# Tuning a minibinder against a PTS EIIB domain

The target is a PTS EIIB type-3 domain-containing protein from Lachnospiraceae. Its binding site combines loops and helices, with a mix of hydrophobic, polar and charged side chains.

Target sequence: MKRIVLICMSGLSTNLLVNKMKRTAKERGIEAEICAMSELAFTRYEKPTDVLLLGPQVSFRLEEMKQKLCPAGVRVALIEPENFARMDAEAVLQQAMEA

The starting design is a helical minibinder of 94 residues: SSGEDEREKEKMFALIRELLKLQREALAILFGEDDEEKFEEEFRMMQRKAKSAEAARKYQRNQAAYAKVLIEQLPPEKRRELMRRLEELERRAQ

Co-folded model of the target and the binder:
Amino acid sequence: MKRIVLICMSGLSTNLLVNKMKRTAKERGIEAEICAMSELAFTRYEKPTDVLLLGPQVSFRLEEMKQKLCPAGVRVALIEPENFARMDAEAVLQQAMEA
Amino acid sequence: SSGEDEREKEKMFALIRELLKLQREALAILFGEDDEEKFEEEFRMMQRKAKSAEAARKYQRNQAAYAKVLIEQLPPEKRRELMRRLEELERRAQ
């Protein structure tokens, strides 16, 4: 079971992407727990996280989040802007699973 | 110089603010998503965290790429309008 968290500006577009990713994971037999939240909510999130994906609008946080979380075994990556804009759940999920 | 870096950073911030407006307009049309206060909050956070012109320019390029793909998905009339505005912002960024 891989735990994937997306840090994005909250909104309908983010919810749609997460739902598409969940559907893709189920279709592919991938055991993953996928959710999105604000950075503030993440500071209070107590579950272990395997992969943290940053949305394009929070990309300025990438290096700080890597420095803070990589020592704890969390892989941190930026969602490619084009994939986020097109709601390409397969590409985003693949990025999470390859990390 | 540090003064030159600060001026370039402020130039990038102004362009980023306009790019985020374009993104917000496109997201409203595509997904019904429109939260001006959240966009402003995120912009202010970015301003506080971007320590250099280089960091600001990297963020500007990412936002332009995101805006472009959002705009490409719009109905033709809105796509032409917003793409023209994006092209002007990218020209100013050069």

Every structure and effect described here comes from a prediction model and its scoring of the interface, not from measurement. Each mutant is built on and compared with the parent, the best design so far. Residues belong to the binder unless labelled as the target's.

## 1. What do L20G, K49H and Y59W do together?

The mutant ranks about level with the parent, which stays. On helix 2, H49 replaces a salt bridge to target E64 with hydrogen bonds to target R61 and E64. On helix 3, W59 still rests against target F60 but lets go of target Q57, as does G20 on helix 1. Gains and losses may cancel, or each may be small.

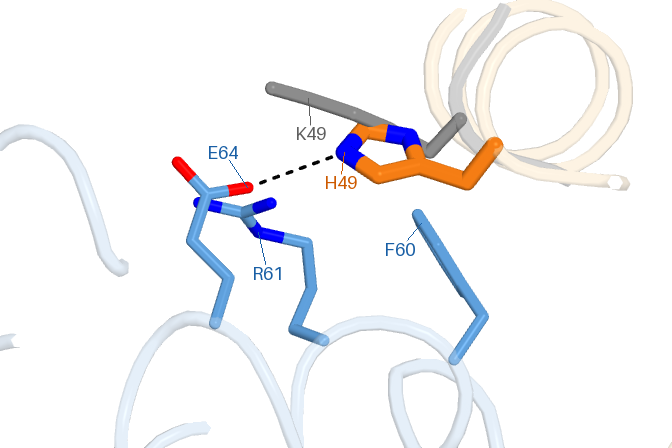
K49H beside target F60, R61 and E64, with the old side chain gray, the new one orange and target residues blue. Each close-up shows one of several predicted models, with close polar atoms joined by dashes; a bond that most other predictions lack is treated as absent in the text.

## 2. How does L27F fare?

It ranks far lower and is dropped. L27, on helix 1, only grazes target S13 and Q57, yet with phenylalanine there the model cannot place the binder reliably. Such light contacts do not explain the loss, though the ring may be too bulky for the space.

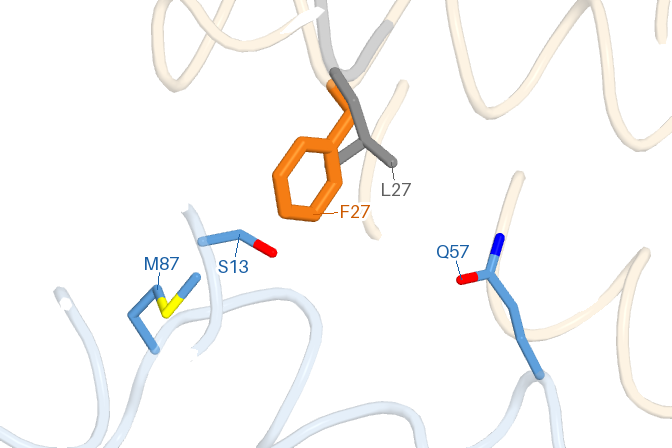
L27F with target S13, Q57 and M87.

## 3. What comes of F31I, F39Y and A65L?

Predicted affinity increases, and this mutant becomes the parent. On helix 1, I31 keeps target S13 and L16 while exchanging target M87 for L12. On helix 2, Y39 adds a hydrogen bond to target Q57. On helix 3, L65 lies against target P81 and E82, which alanine hardly reaches. A closer fit at any of these spots could account for the gain.

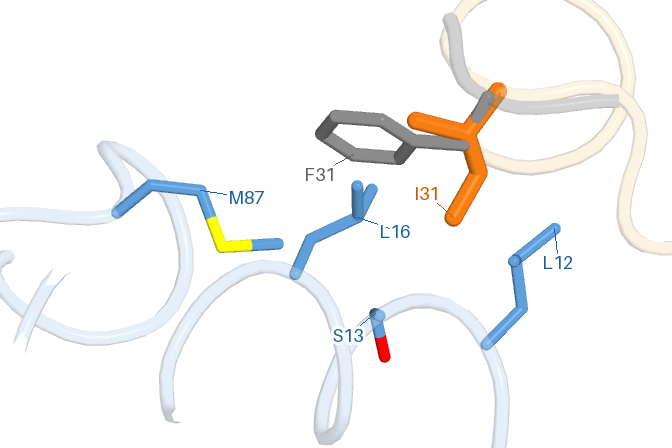
F31I among target L12, S13, L16 and M87.

## 4. Where do Q23H, N62D and E72F rank?

Far below the parent, so none is kept. In the parent, Q23 on helix 1 hydrogen-bonds to target Q57. On helix 3, E72 forms a salt bridge with target R86, and N62 skims target S59, L78 and P81. The mutant has no dependable placement. Disturbed polar pairings or a new charge near hydrophobic residues could be responsible.

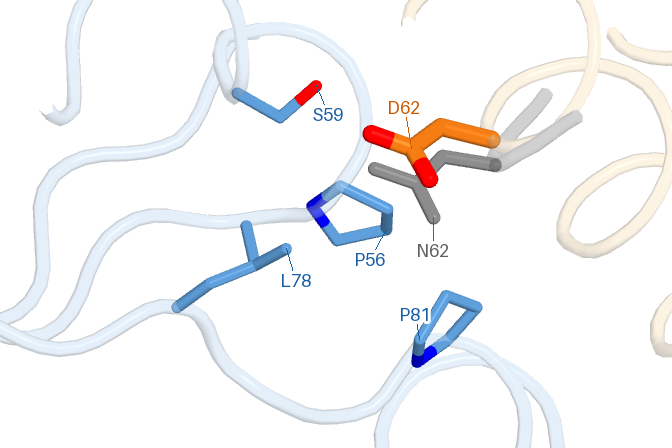
N62D, overlaid on the parent's pose, near target P56, S59, L78 and P81.

## 5. What does A50I change?

It is predicted to be helpful and joins the parent. A50 sits in a loop and makes no lasting contact, whereas isoleucine reaches target F60. As the only mutation, it earns the credit, probably because its larger hydrophobic side chain shields more of the aromatic ring from water.

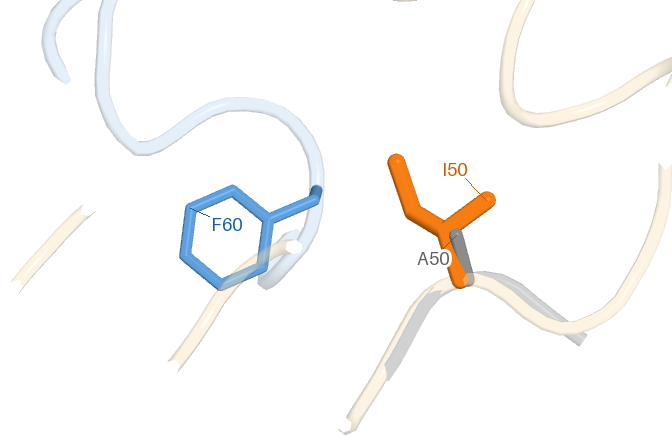
A50I next to target F60.

## 6. What happens with L20P, Y39R and Q73S?

Predicted affinity decreases sharply, and the parent stands. The model finds no convincing arrangement, so explanations are tentative. Proline may disrupt helix 1, arginine brings a charge where Y39 meets target M9, and serine may be too short to preserve the hydrogen bond from Q73, on helix 3, to the backbone of target A85.

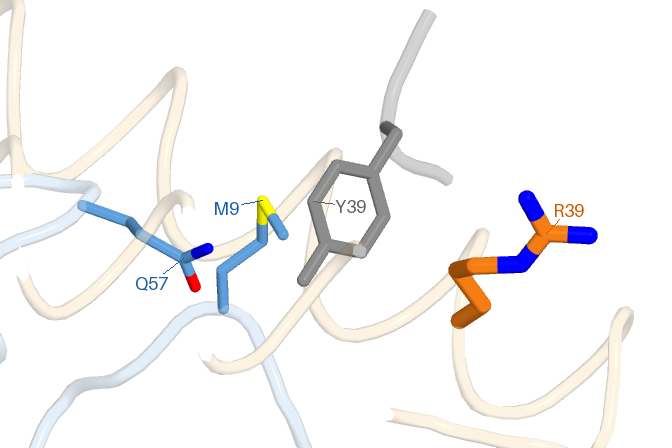
Y39R, overlaid on the parent's pose, with target M9 and Q57.

## 7. How do E33D, L65M and L70M compare with the parent?

They are far inferior by the score and are discarded. The shorter loop residue D33 keeps a hydrogen bond to target S10 but loses those to the backbone of target G11 and L12. On helix 3, the methionines only brush target P81 and A85, where the leucines sit firmly. These conservative swaps seem to loosen several patches at once.

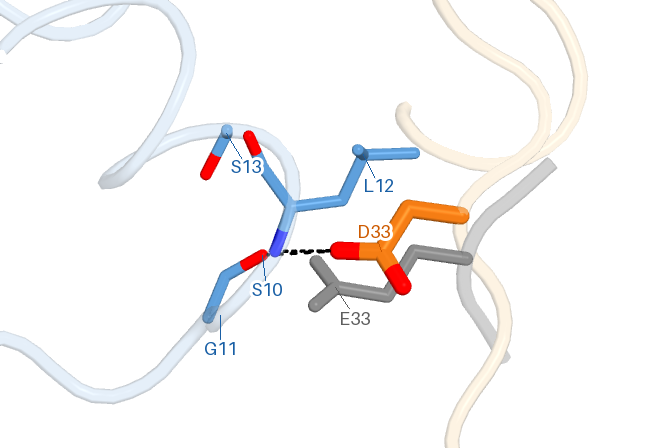
E33D alongside target S10, G11, L12 and S13.

## 8. What is the effect of I31M?

It is predicted to be harmless but brings no advantage, so I31 stays. Methionine holds on to target S13 and L16 and gives up target L12. That suggests some freedom in the shape of the hydrophobic side chain here.

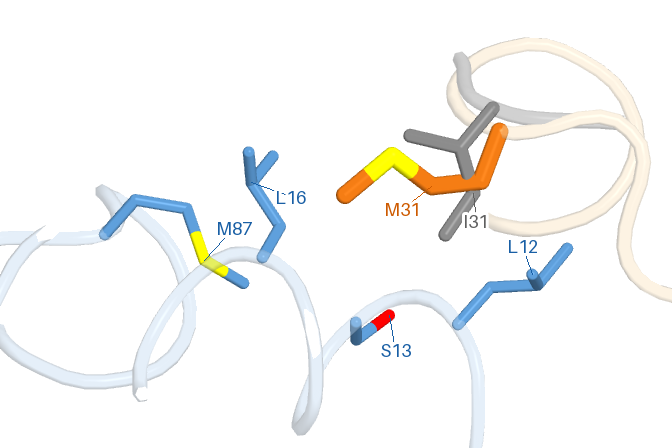
I31M with target L12, S13, L16 and M87.

## 9. Where does L70Y land?

Much lower in the ranking, so L70 remains. Tyrosine still meets target A85, but other contacts shift. E33 trades its hydrogen bond to target S10 for one to the backbone of target S13, Y39 loses its bond to target Q57, and L65 leaves target E82. The large ring probably nudges the binder out of its best fit.

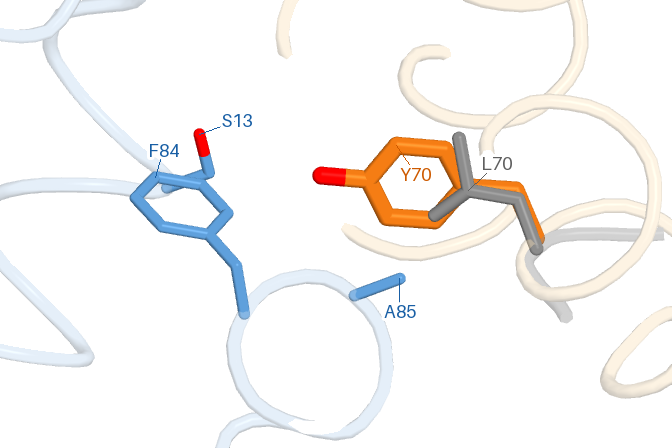
L70Y near target S13, F84 and A85.

## 10. What follows from L20A, Y39W and Y66E?

A large decrease in predicted affinity, which leaves the parent in place. Y66, on helix 3, normally nestles among target P56, Q57, P81, F84 and A85. The mutant docks differently, with E66 hydrogen-bonding to the backbone of target L12, S13 and T14, and W39 moving to target L12 and L16. Losing the central ring is a plausible cause, though it is not isolated.

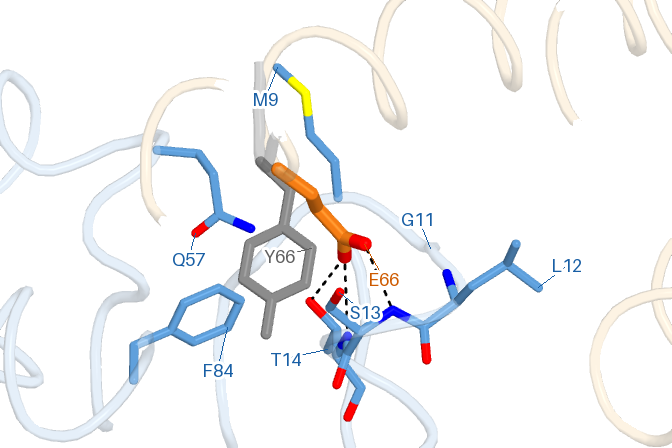
Y66E with target M9, G11, L12, S13, T14, Q57 and F84, the parent overlaid on the mutant's pose.

## 11. What about Y66E with V69R and E72D?

This set is predicted to be very harmful and is rejected. The binder again sits differently: E66 bonds to the backbone of target L12 and S13, R69 leaves target E82, A85 and R86, and D72 loses the salt bridge. Both repositioned mutants share Y66E, suggesting that a carboxylate suits those backbone groups better than the largely hydrophobic home of Y66.

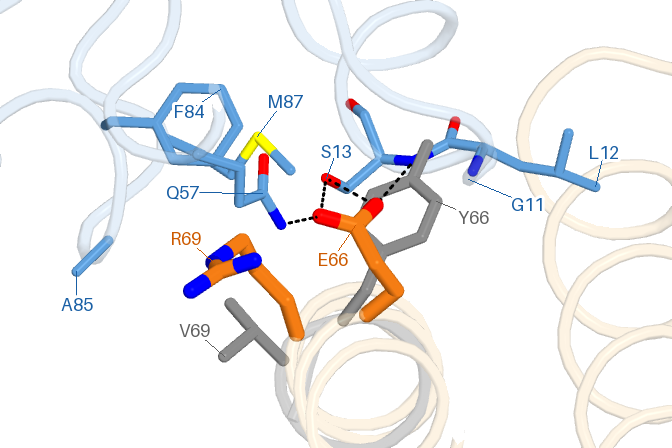
Y66E and V69R with target G11, L12, S13, Q57, F84, A85 and M87, the parent overlaid on the mutant's pose.

## 12. How do Y39F, E42M and N62I fare?

The mutant is superior by the score, and all three carry forward. On helix 2, M42 touches target Q57 as well as target M9, while I62 settles against target P56. F39 gives up the hydrogen bond to target Q57, E72 loses its salt bridge, and Y66 leaves target P81. Added hydrophobic contact seems to outweigh these losses, though no single mutation can be credited.

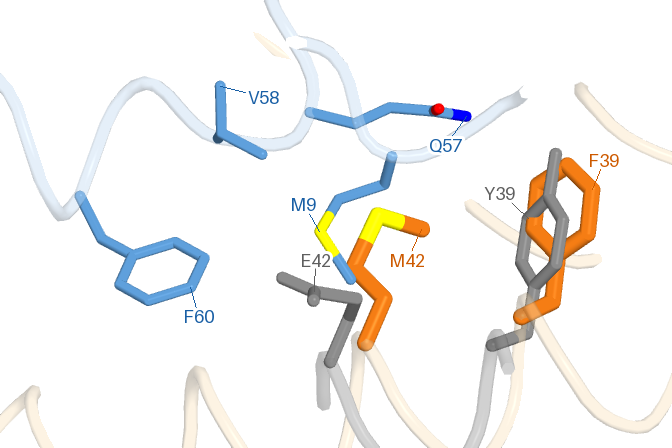
E42M and Y39F beside target M9, Q57, V58 and F60.

## 13. What does Y59F do?

Predicted affinity is essentially unchanged, and Y59 stays. Removing the hydroxyl removes a hydrogen bond to the backbone of target Q57, but the ring still covers target Q57 and F60. The salt bridge from E72 to target R86 also returns. With tryptophan tolerated in mutant 1, the ring appears to matter more than the hydroxyl.

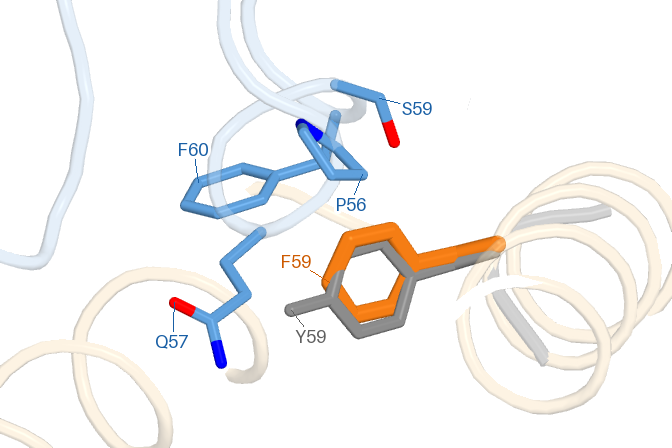
Y59F among target P56, Q57, S59 and F60.

## 14. Where do L20Q, M42H and M46V rank?

About even with the parent, which is retained. H42 contacts target M9 and F60 and hydrogen-bonds to the backbone of target Q57. Further along helix 2, the smaller V46 still reaches target F60. Q20 has no lasting contact, and K49 loses its salt bridge. This stretch of helix 2 seems adaptable.

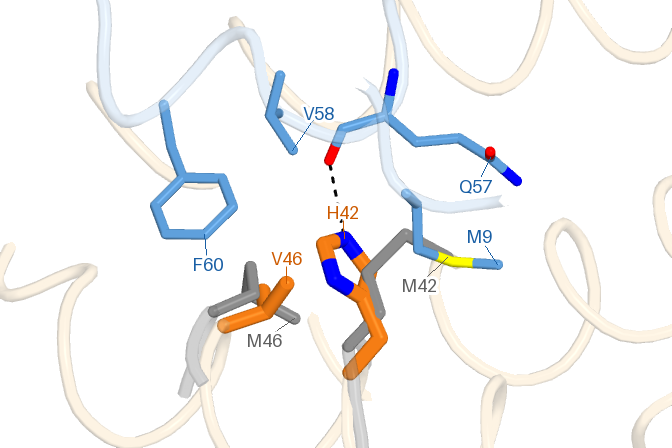
M42H and M46V with target M9, Q57, V58 and F60.

## 15. What comes of E33Y, M46Y and Y66M?

The mutant ranks far lower and is set aside. Y33 still touches target L12 but lacks glutamate's hydrogen bonds to target S10 and S13. M66 loses target Q57. Y46 stays on target F60 while I50 comes off it, perhaps through crowding. Any of these losses could contribute.

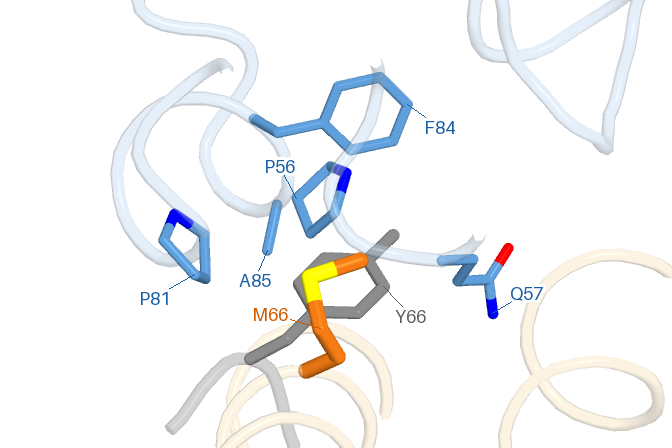
Y66M among target P56, Q57, P81, F84 and A85.

## 16. What happens with M42T, M45E and K49Q?

Together they are predicted to be harmless, and the parent is unchanged. T42 retains target M9, and E45, also on helix 2, retains target F60. Q49 forfeits the salt bridge to target E64, but replaces a close approach of like charges at target R61 with a hydrogen bond, which may be an even trade.

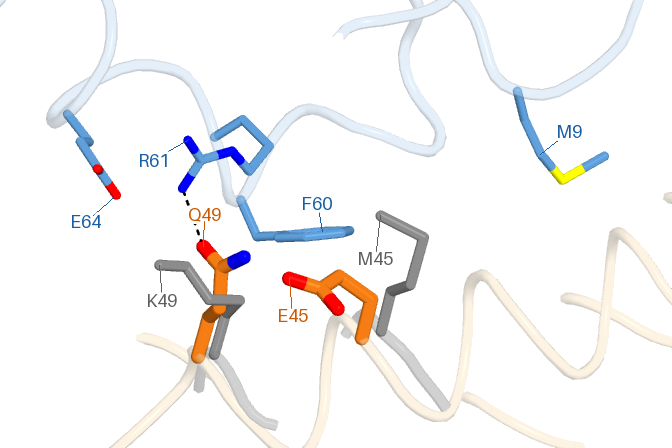
K49Q and M45E near target M9, F60, R61 and E64.

## 17. How do Y59E, I62Q and L65E compare with the parent?

Predicted affinity decreases steeply, so they are not adopted. E59 hydrogen-bonds to target S59 and the backbone of target F60 but leaves target Q57. Q62 shifts from target P56 to S59, and E65 loses target E82, possibly through charge repulsion. The new polar contacts apparently cannot replace the hydrophobic face of helix 3.

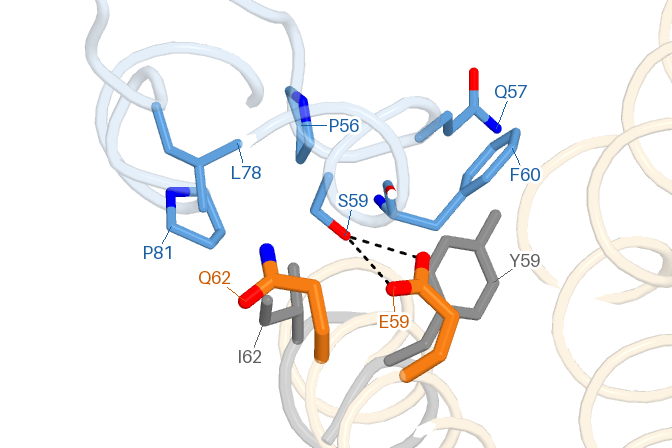
Y59E and I62Q with target P56, Q57, S59, F60, L78 and P81.

## What this target wants from a binder

The best design is mutant 12, which ranks far higher than the start. It carries F31I, E42M, A50I, N62I and A65L, with position 39 back at phenylalanine.

Final sequence: SSGEDEREKEKMFALIRELLKLQREALAILIGEDDEEKFEEMFRMMQRKIKSAEAARKYQRIQALYAKVLIEQLPPEKRRELMRRLEELERRAQ

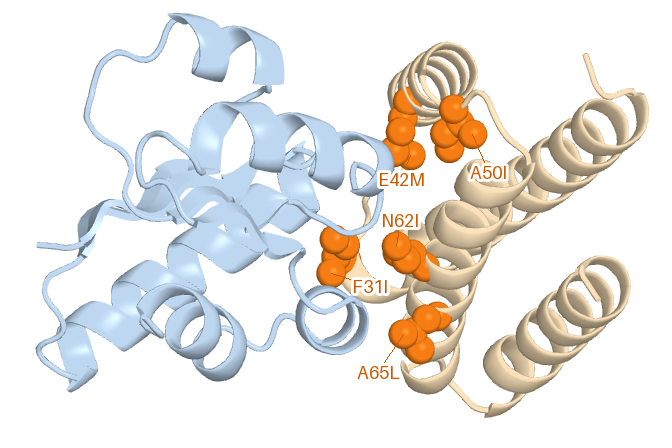
The final complex, with the target pale blue, the binder pale orange and side chains that differ from the start as orange spheres.

The predictions favor a largely hydrophobic face on helix 3. Y66 spans target P56, Q57, F84 and A85, flanked by I62, L65, V69 and L70, while an aromatic residue at 59 lies against target F60. Isoleucine at 50 adds cover for that same target ring and is the only gain traced to a single mutation. Isoleucine or methionine at 31 suits the patch around target L16.

The favored design also keeps polar partners: E33 for target S10 and the nearby backbone, Q23 for target Q57, and Q63 and Q73 for the backbone of target P56 and A85. None is tested alone. Positions 42, 45, 46 and 49 accept more varied side chains.

The predictions argue most directly against phenylalanine at 27 and tyrosine at 70. The combined mutants also suggest avoiding acidic residues at 59, 62, 65 and especially 66, proline within helix 1, and replacements for E33 that give up its hydrogen bonds to the target's backbone.